# Side-chain choices in a nanobody against ribonuclease VapC

Target, ribonuclease VapC from Actinomycetes: MPGSLIYLDSSVALRTLLDVPERERLRAWIDRTPHVLSSRLLRTEVIRVLRREGRSPAEAAPLLDRVGLLEIGQETFTVAESIERHVRTLGALHLASALLIGEPVTVATHDTAMAEVARHLGLAVIDPVVGDT

Starting nanobody (VHH): QVQLVESGGALVQPGGSLRLSCAASGFTNSIDVYRWYRQAPGKEREWVAGINLGSGSTKYEDSVKGRFTISRDDARNTVYLQMNSLKPEDTAVYYCAKLVVTGKFRPELYWGQGTQVTVSS

Predicted structure:
């Protein structure tokens, strides 16, 4: 099969860690997905949520060890600022990071606003939370 | 005034090599993400290789790994696709695409016109 490169946002990633009904299914999905990328922002987002929940940052390791984290550069901000459709700032940075990858990617997100903007930008989108894989 | 111009397509025998060039001009931003796509007759355009010159990252579709290499001449705003060990199934029009921020309000891929590669005895 041609490679399926998945770009993961925090709405899906956090559900592999938090106490939610879909957690074990999403962990299994990540385990069987061969190439998962995200931004270095994902690590910060996940750790900040764990701290807010009174949990150790070390609990992020099983997730973060499976995700390739892309660095943020000046071009990331430039692309994010150019996105015309409304999306929260961290969402824009994630989408910019996905666009800067030199191959087509599928954005995995449970955030409907991010999904709509990703599609407008020509990115394929799935929502693993609702079983769309 | 922006242009992407591919060149280097030719007829070549199986096992041969070609180098495609993609020359960029008129772009006003520093985003240096390029992709190569190809389209065989009657088929959909498919991604082949890509490069982000800012990060140095290169990516290749599985069927061309080890045979195709993407590179850039730092002095000339030109990206190359070196194609070795060519096979008849590599026959296609090859397109260069560049990620652009047009100054209006959205990022998009800007496409060249294509160059024909034919691999045949």
């Amino acid at each position: 099969m041609p490679g399926s490169l998945i770009y993961l946002d925090s709405s899906v990633a956090l559900r592999t860690l938090l106490d939610v009904p879909e957690r074990e299914r999403l962990r299994a999905w990540i385990d069987r997905t061969p190439h998962v990328l995200s931004s270095r922002l994902l690590r910060t987002e996940v750790i900040r949520v764990l701290r807010r929940e009174g949990r150790s940052p070390a609990e992020a390791a099983p997730l973060l060890d499976r995700v390739g984290l892309l660095e943020i550069g000046q071009e990331t901000f430039t692309v994010a600022e150019s996105i015309e459709r409304h999306v929260r700032t961290l969402g824009a940075l994630h989408l910019a990071s996905a666009l800067l990858i030199g191959e087509p990617v599928t954005v995995a997100t449970h955030d409907t606003a991010m999904a709509e903007v990703a599609r407008h930008l020509g990115l394929a989108v799935i929502d693993p939370v609702v079983g769309d894989t | 005034q922006v242009q992407l111009v591919e060149s280097g397509g030719a007829l070549v025998q199986p096992g041969g090599s070609l180098r495609l060039s993609c020359a960029a001009s008129g772009f006003t931003n520093s985003i240096d993400v390029y992709r190569w796509y190809r389209q065989a007759p009657g088929k959909e355009r498919e991604w082949v290789a890509g490069i982000n010159l800012g990060s140095g990252s290169t990516k290749y579709e599985d069927s061309v790994k080890g045979r195709f290499t993407i590179s850039r001449d730092d002095a000339r705003n030109t990206v190359y696709l070196q194609m070795n060990s060519l096979k008849p199934e590599d026959t296609a029009v090859y397109y260069c695409a560049k990620l652009v921020v047009t100054g209006k309000f959205r990022p998009e891929l800007y496409w060249g016109q294509g160059t024909q590669v034919t691999v045949s005895s």

The site comprised a helical face of VapC, including Glu75, Val79, Ser82, Leu99, Leu100 and Leu121, and loops at Ile83–Glu84 and Ile101–Pro104. The binder's CDR3 lay across the helices, while its Arg35 and Trp47 met the second loop. Numbering is sequential along each chain and follows no antibody scheme.

All structures and binding changes here were computed, not observed in experiments. Each design was compared with the parent sequence, meaning the best design up to that point.

## CDR2 and the target's Gly102 loop

Predicted affinity following G50S decreased sharply relative to the parent sequence. The binder's Gly50 had only grazed target Gly102, and with serine the complex could not be modelled reliably. There was probably little room for a side chain so near the loop.

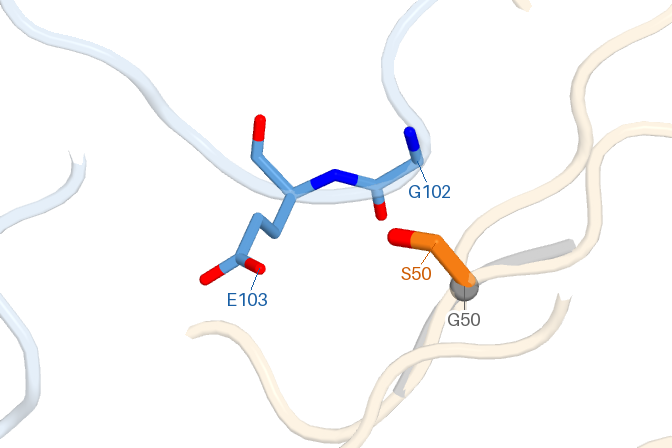
G50S laid onto the parent pose near target Gly102 and Glu103, with the old side chain gray, the new one orange and target residues blue. Only one of the repeated predictions is pictured each time, with dashes for its possible hydrogen bonds; some don't hold up in repeat predictions, and the text doesn't count them.

Modelled affinity after K59H/L99Q stood far below that of the parent sequence. Binder Lys59 had rested against target Glu103, and binder Leu99 against target Leu99 and Leu100. No dependable pose emerged. Losing positive charge beside a glutamate or putting an amide against leucines could each have been responsible.

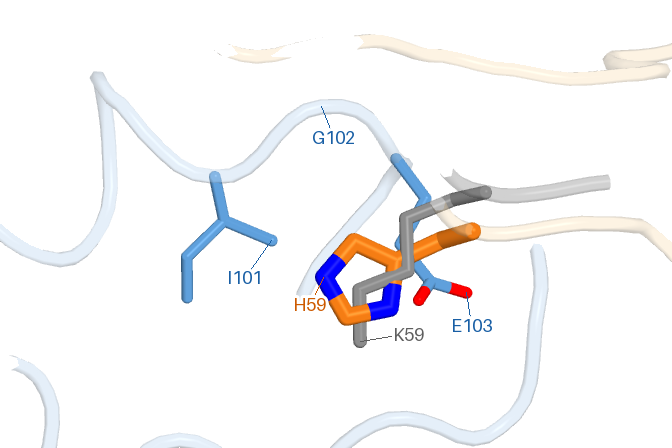
K59H with target Ile101, Gly102 and Glu103.

## CDR3 and the surface around target Ser82

Binding after F105S was predicted to be stronger, and this design became the parent sequence. Binder Phe105 had lain against target Glu84 and shared a backbone hydrogen bond with it, whereas serine only brushed target Ser82 and Glu84. The reduced contact did not explain the gain.

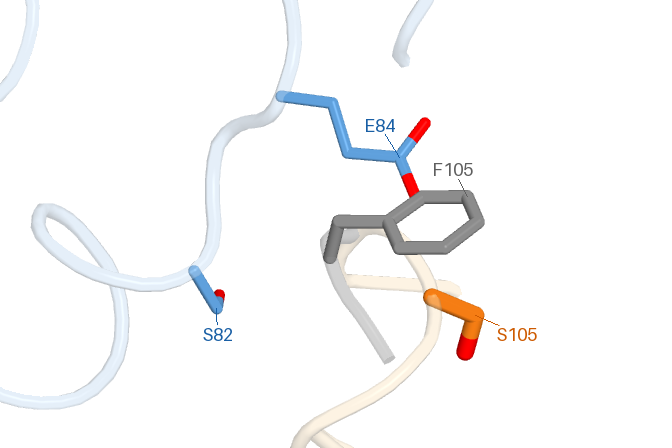
F105S with target Ser82 and Glu84.

For S105G/L109F, the computed consequence for complex formation was a gain, and both mutations were carried forward. Binder Gly105 kept serine's light contacts, and Phe109 just reached target Leu99, where leucine had made no lasting contact. Elsewhere, binder Arg35 added a hydrogen bond to the target's Gly102 backbone and traded packing on Glu103 for Pro104, which binder Tyr37 now also touched. The binder may have settled differently against that loop, though neither mutation could be credited alone.

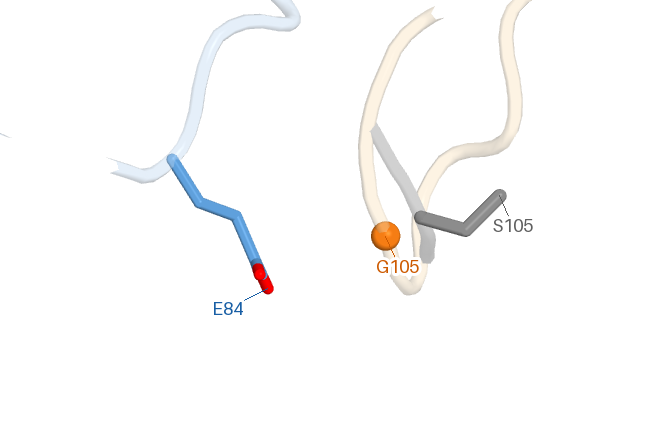
S105G with target Glu84.

Following G105L/R106L, predicted affinity fell steeply. Binder Leu105 made no more contact than glycine had. In the parent sequence, binder Arg106 hydrogen-bonded to target His120 and leaned on it; leucine touched target His120 and Leu121 but could not form that bond. The bond from binder Arg35 to target Gly102 also disappeared, as did the contact of binder Tyr37 with target Pro104. The added hydrophobic surface apparently did not compensate.

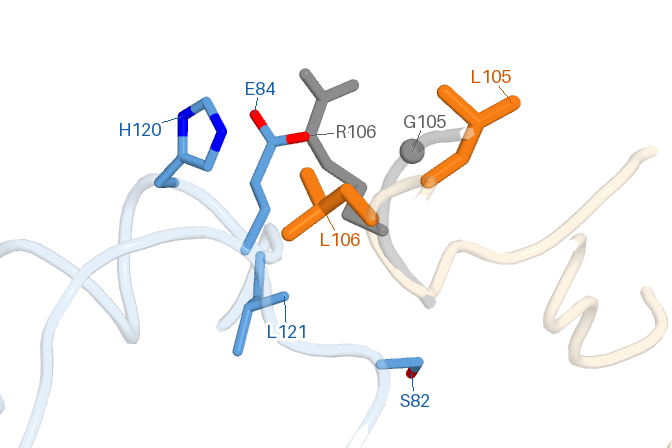
G105L/R106L with target Ser82, Glu84, His120 and Leu121.

R35Y/P107F left computed affinity far below that of the parent sequence. Binder Arg35 had bonded to the backbone of target Ile101 and Gly102, while binder Pro107 had nestled among target Val79, Ser82, Ile83, Leu99 and Leu121. With both regions altered and no credible complex to inspect, the effects could not be separated.

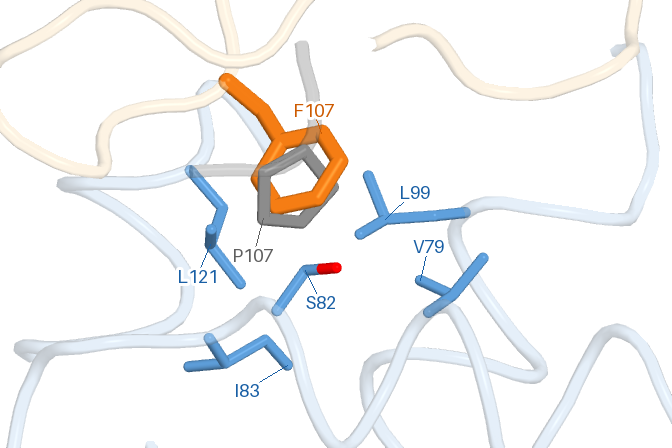
P107F with target Val79, Ser82, Ile83, Leu99 and Leu121.

With P107L alone, predicted binding was much weaker. The binder could no longer be placed with confidence, so hydrophobicity at position 107 was evidently not enough. Proline's compact ring probably fitted the target's hollow while also restraining the CDR3 backbone.

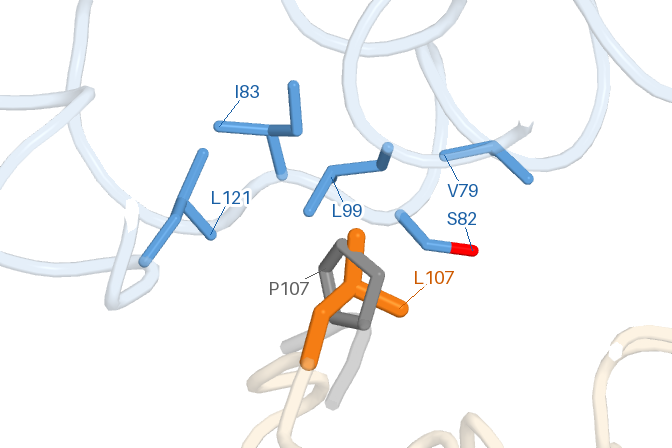
P107L with target Val79, Ser82, Ile83, Leu99 and Leu121.

## CDR1 and CDR2, from target Glu75 to the Gly102 loop

The modelled consequence of I31K/R35N was a large loss in binding. Binder Ile31 had covered target Glu75, Thr78 and Val79, and the variant had no reliable pose. Lysine may have suited that partly nonpolar patch poorly, and asparagine was probably too short to reach the backbone that arginine had bonded to.

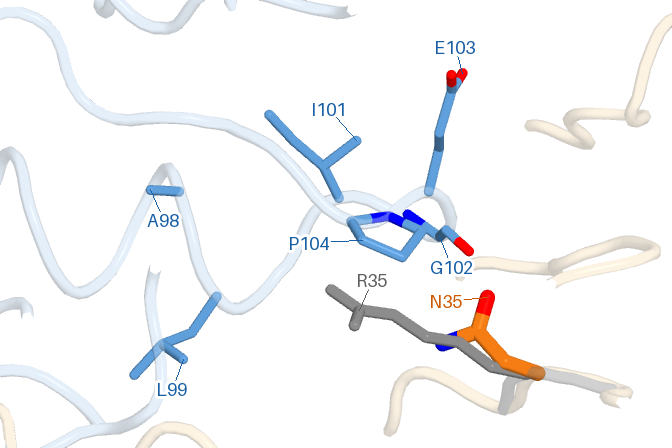
R35N laid onto the parent pose near target Ile101, Gly102 and Pro104.

Expected affinity dropped greatly following G50N/N52I. Binder Asn52 had hydrogen-bonded to the backbone of target Leu100, which an isoleucine side chain cannot do, and Asn50 added bulk where even serine had been unfavorable. Without a trustworthy structure, either explanation remained possible.

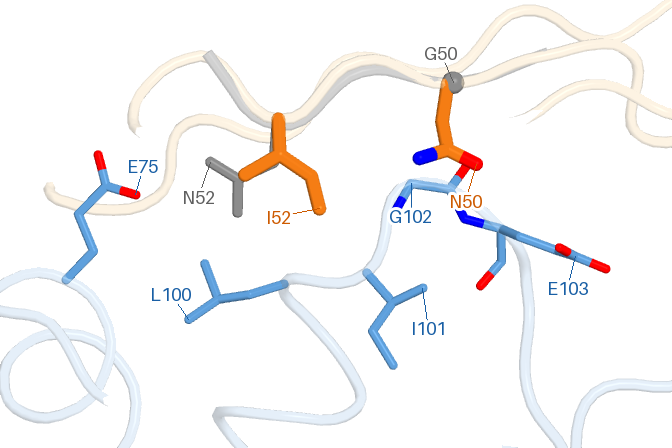
G50N/N52I laid onto the parent pose near target Glu75, Leu100 and Gly102.

After R35Y/G50R, predicted affinity stood far beneath the parent sequence's. No clear binding mode remained. An arginine at binder position 50, although near target Gly102, apparently could not stand in for Arg35, and it may have crowded the loop.

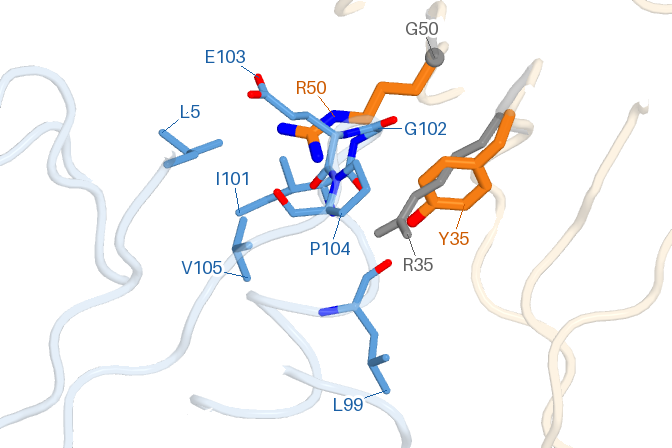
R35Y/G50R laid onto the parent pose near target Ile101, Gly102, Glu103 and Pro104.

Binding after R35P/K104E was computed to be much weaker, and the pose was uncertain. Proline could not donate the hydrogen bonds of binder Arg35 and may have distorted its strand. Binder Lys104 had lightly touched target Glu84, so reversing its charge could also have brought repulsion.

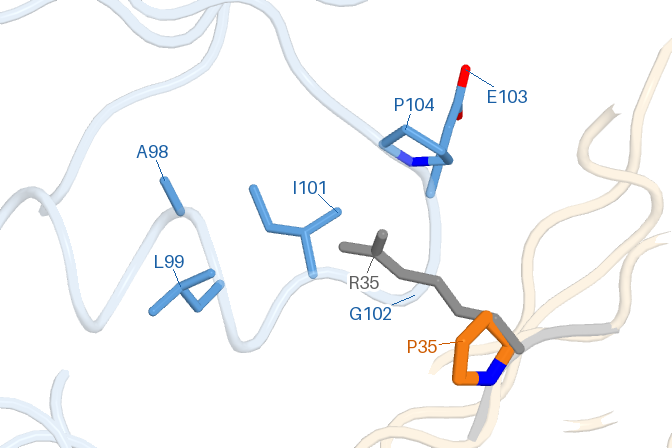
R35P laid onto the parent pose near target Ile101, Gly102 and Pro104.

For R35N/N52F, the predicted effect on complex formation was a heavy loss. The mutations removed binder side chains that had bonded to the target backbone from Leu100 to Gly102. No convincing complex resulted, consistent with those polar contacts helping to position the binder.

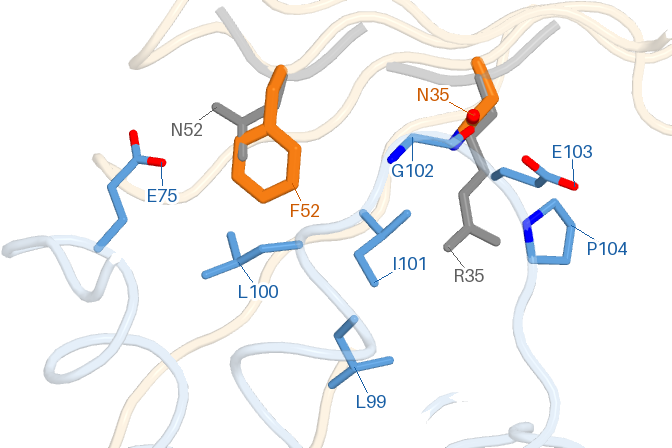
R35N/N52F laid onto the parent pose near target Glu75, Leu100, Ile101 and Gly102.

Modelled affinity decreased severely following N52Y/F109L, and the binder's placement was unresolved. Tyrosine put a large ring where binder Asn52 had bonded to target Leu100, while leucine replaced the phenylalanine that skimmed target Leu99. Earlier designs had docked with binder Leu109, making Tyr52 the likelier problem, although it was not tested alone.

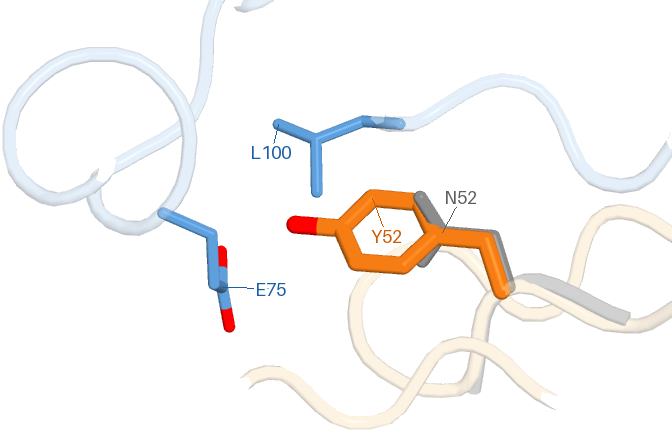
N52Y with target Glu75 and Leu100.

I31Y/R35F put predicted affinity far under that of the parent sequence. Phenylalanine offered no side-chain donor for the backbone of target Ile101 and Gly102, and tyrosine may have been too large against target Thr78 and Val79. There was no firm pose in which to check either idea.

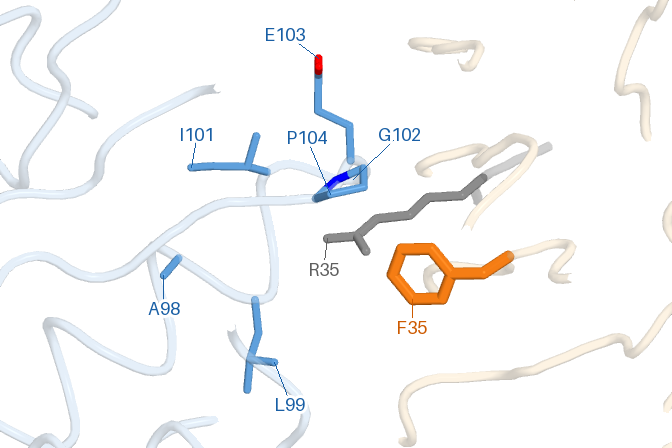
R35F with target Ile101, Gly102 and Pro104.

Binding after I31Q/D32E was expected to be far weaker, with no well-defined complex. Glutamine made the binder's nonpolar contact with the helix polar. Binder Asp32 had already sat near the like charge of target Glu75, and the longer glutamate may have brought those charges closer.

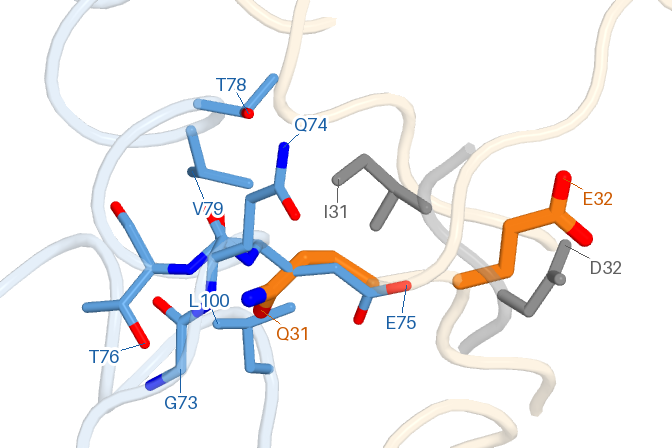
I31Q/D32E laid onto the parent pose near target Glu75, Thr78 and Val79.

## The interface rim and the target's Gly102 loop

The computed consequence of N29S/K104P was a gain in binding, and both mutations entered the parent sequence. Binder position 29 had no persistent target contact before or after, and binder Pro104, like the lysine, only grazed target Glu84. The contacts did not explain the result. Proline may have stiffened CDR3 favorably, but its effect was not isolated.

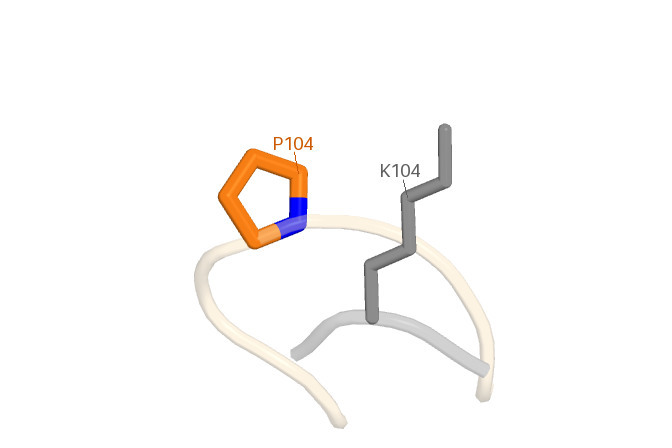
K104P, with the preceding binder laid onto the variant's pose.

Following G50L, predicted affinity declined steeply from that of the new parent sequence. As with serine, replacing binder Gly50 beside target Gly102 left no reliable pose. That a small polar side chain and a larger hydrophobic one fared alike suggested a lack of space.

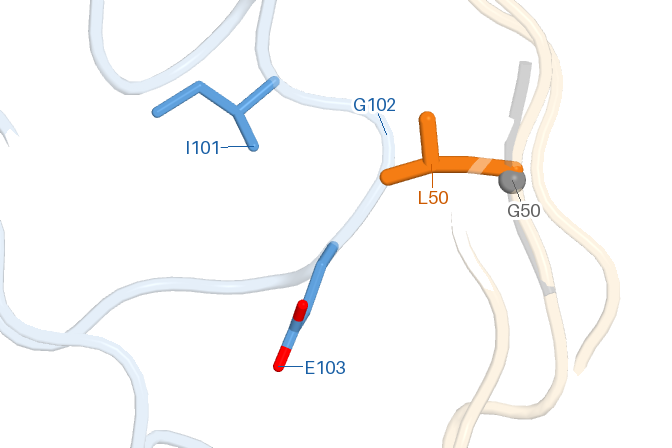
G50L laid onto the parent pose near target Ile101, Gly102 and Glu103.

Modelled affinity after R35V/P104N stood far below that of the parent sequence. Binder Val35 still touched target Gly102, but lacked arginine's hydrogen bonds to target Ile101 and Gly102 and its contact with target Pro104. Binder Asn104 brushed target Glu84 as proline had. The missing bonds were a plausible cause, though a looser CDR3 could have contributed.

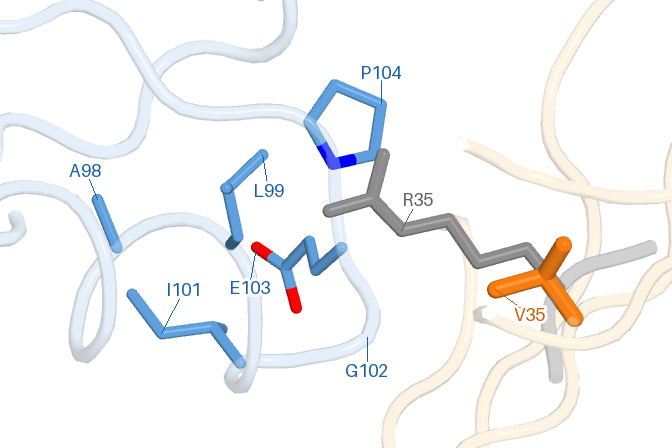
R35V with target Ile101, Gly102 and Pro104.

## What this VapC surface wants from a binder

The best design overall carried N29S/K104P/F105G/L109F relative to the start: QVQLVESGGALVQPGGSLRLSCAASGFTSSIDVYRWYRQAPGKEREWVAGINLGSGSTKYEDSVKGRFTISRDDARNTVYLQMNSLKPEDTAVYYCAKLVVTGPGRPEFYWGQGTQVTVSS

It was predicted to bind far better than the starting nanobody, with a confidently modelled interface.

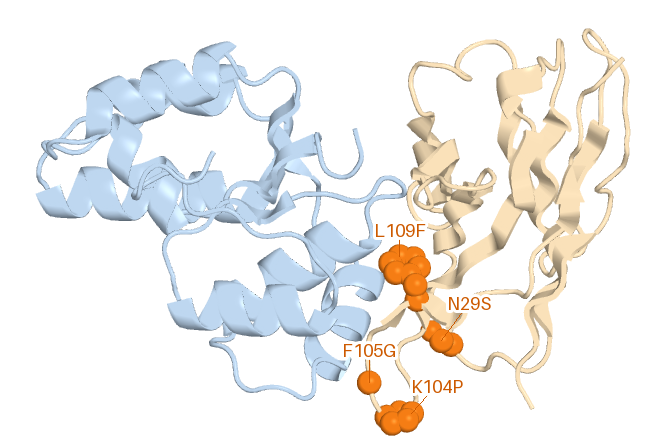
The whole final complex, with the target pale blue, the binder pale orange and side chains that differ from the start as orange spheres.

The predictions favored a binder that offered hydrogen bonds to the target backbone from Leu100 to Gly102. Binder Arg35, Trp47 and Asn52 supplied them, with Asn52 also bonding to target Glu75 in the best design, while binder Gly50 appeared to leave room for the loop. Against the helices, the favored binder had nonpolar side chains at Ile31, Val33, Leu99 and Val101, and a compact proline at 107. Single mutations supported Gly50 and Pro107 directly. Ile31, Arg35, Asn52, Leu99 and Lys59, which lay against target Glu103, were changed only in pairs, and the case for Val33, Trp47 and Val101 rested on contacts alone.

Predicted gains came from the binder's periphery, in designs with a small residue at 105 and, alongside other mutations, Phe109 and Pro104. The predictions argued against adding a side chain at binder position 50, enlarging Pro107, replacing Arg35 or Asn52, or putting polar residues in place of Ile31 or Leu99.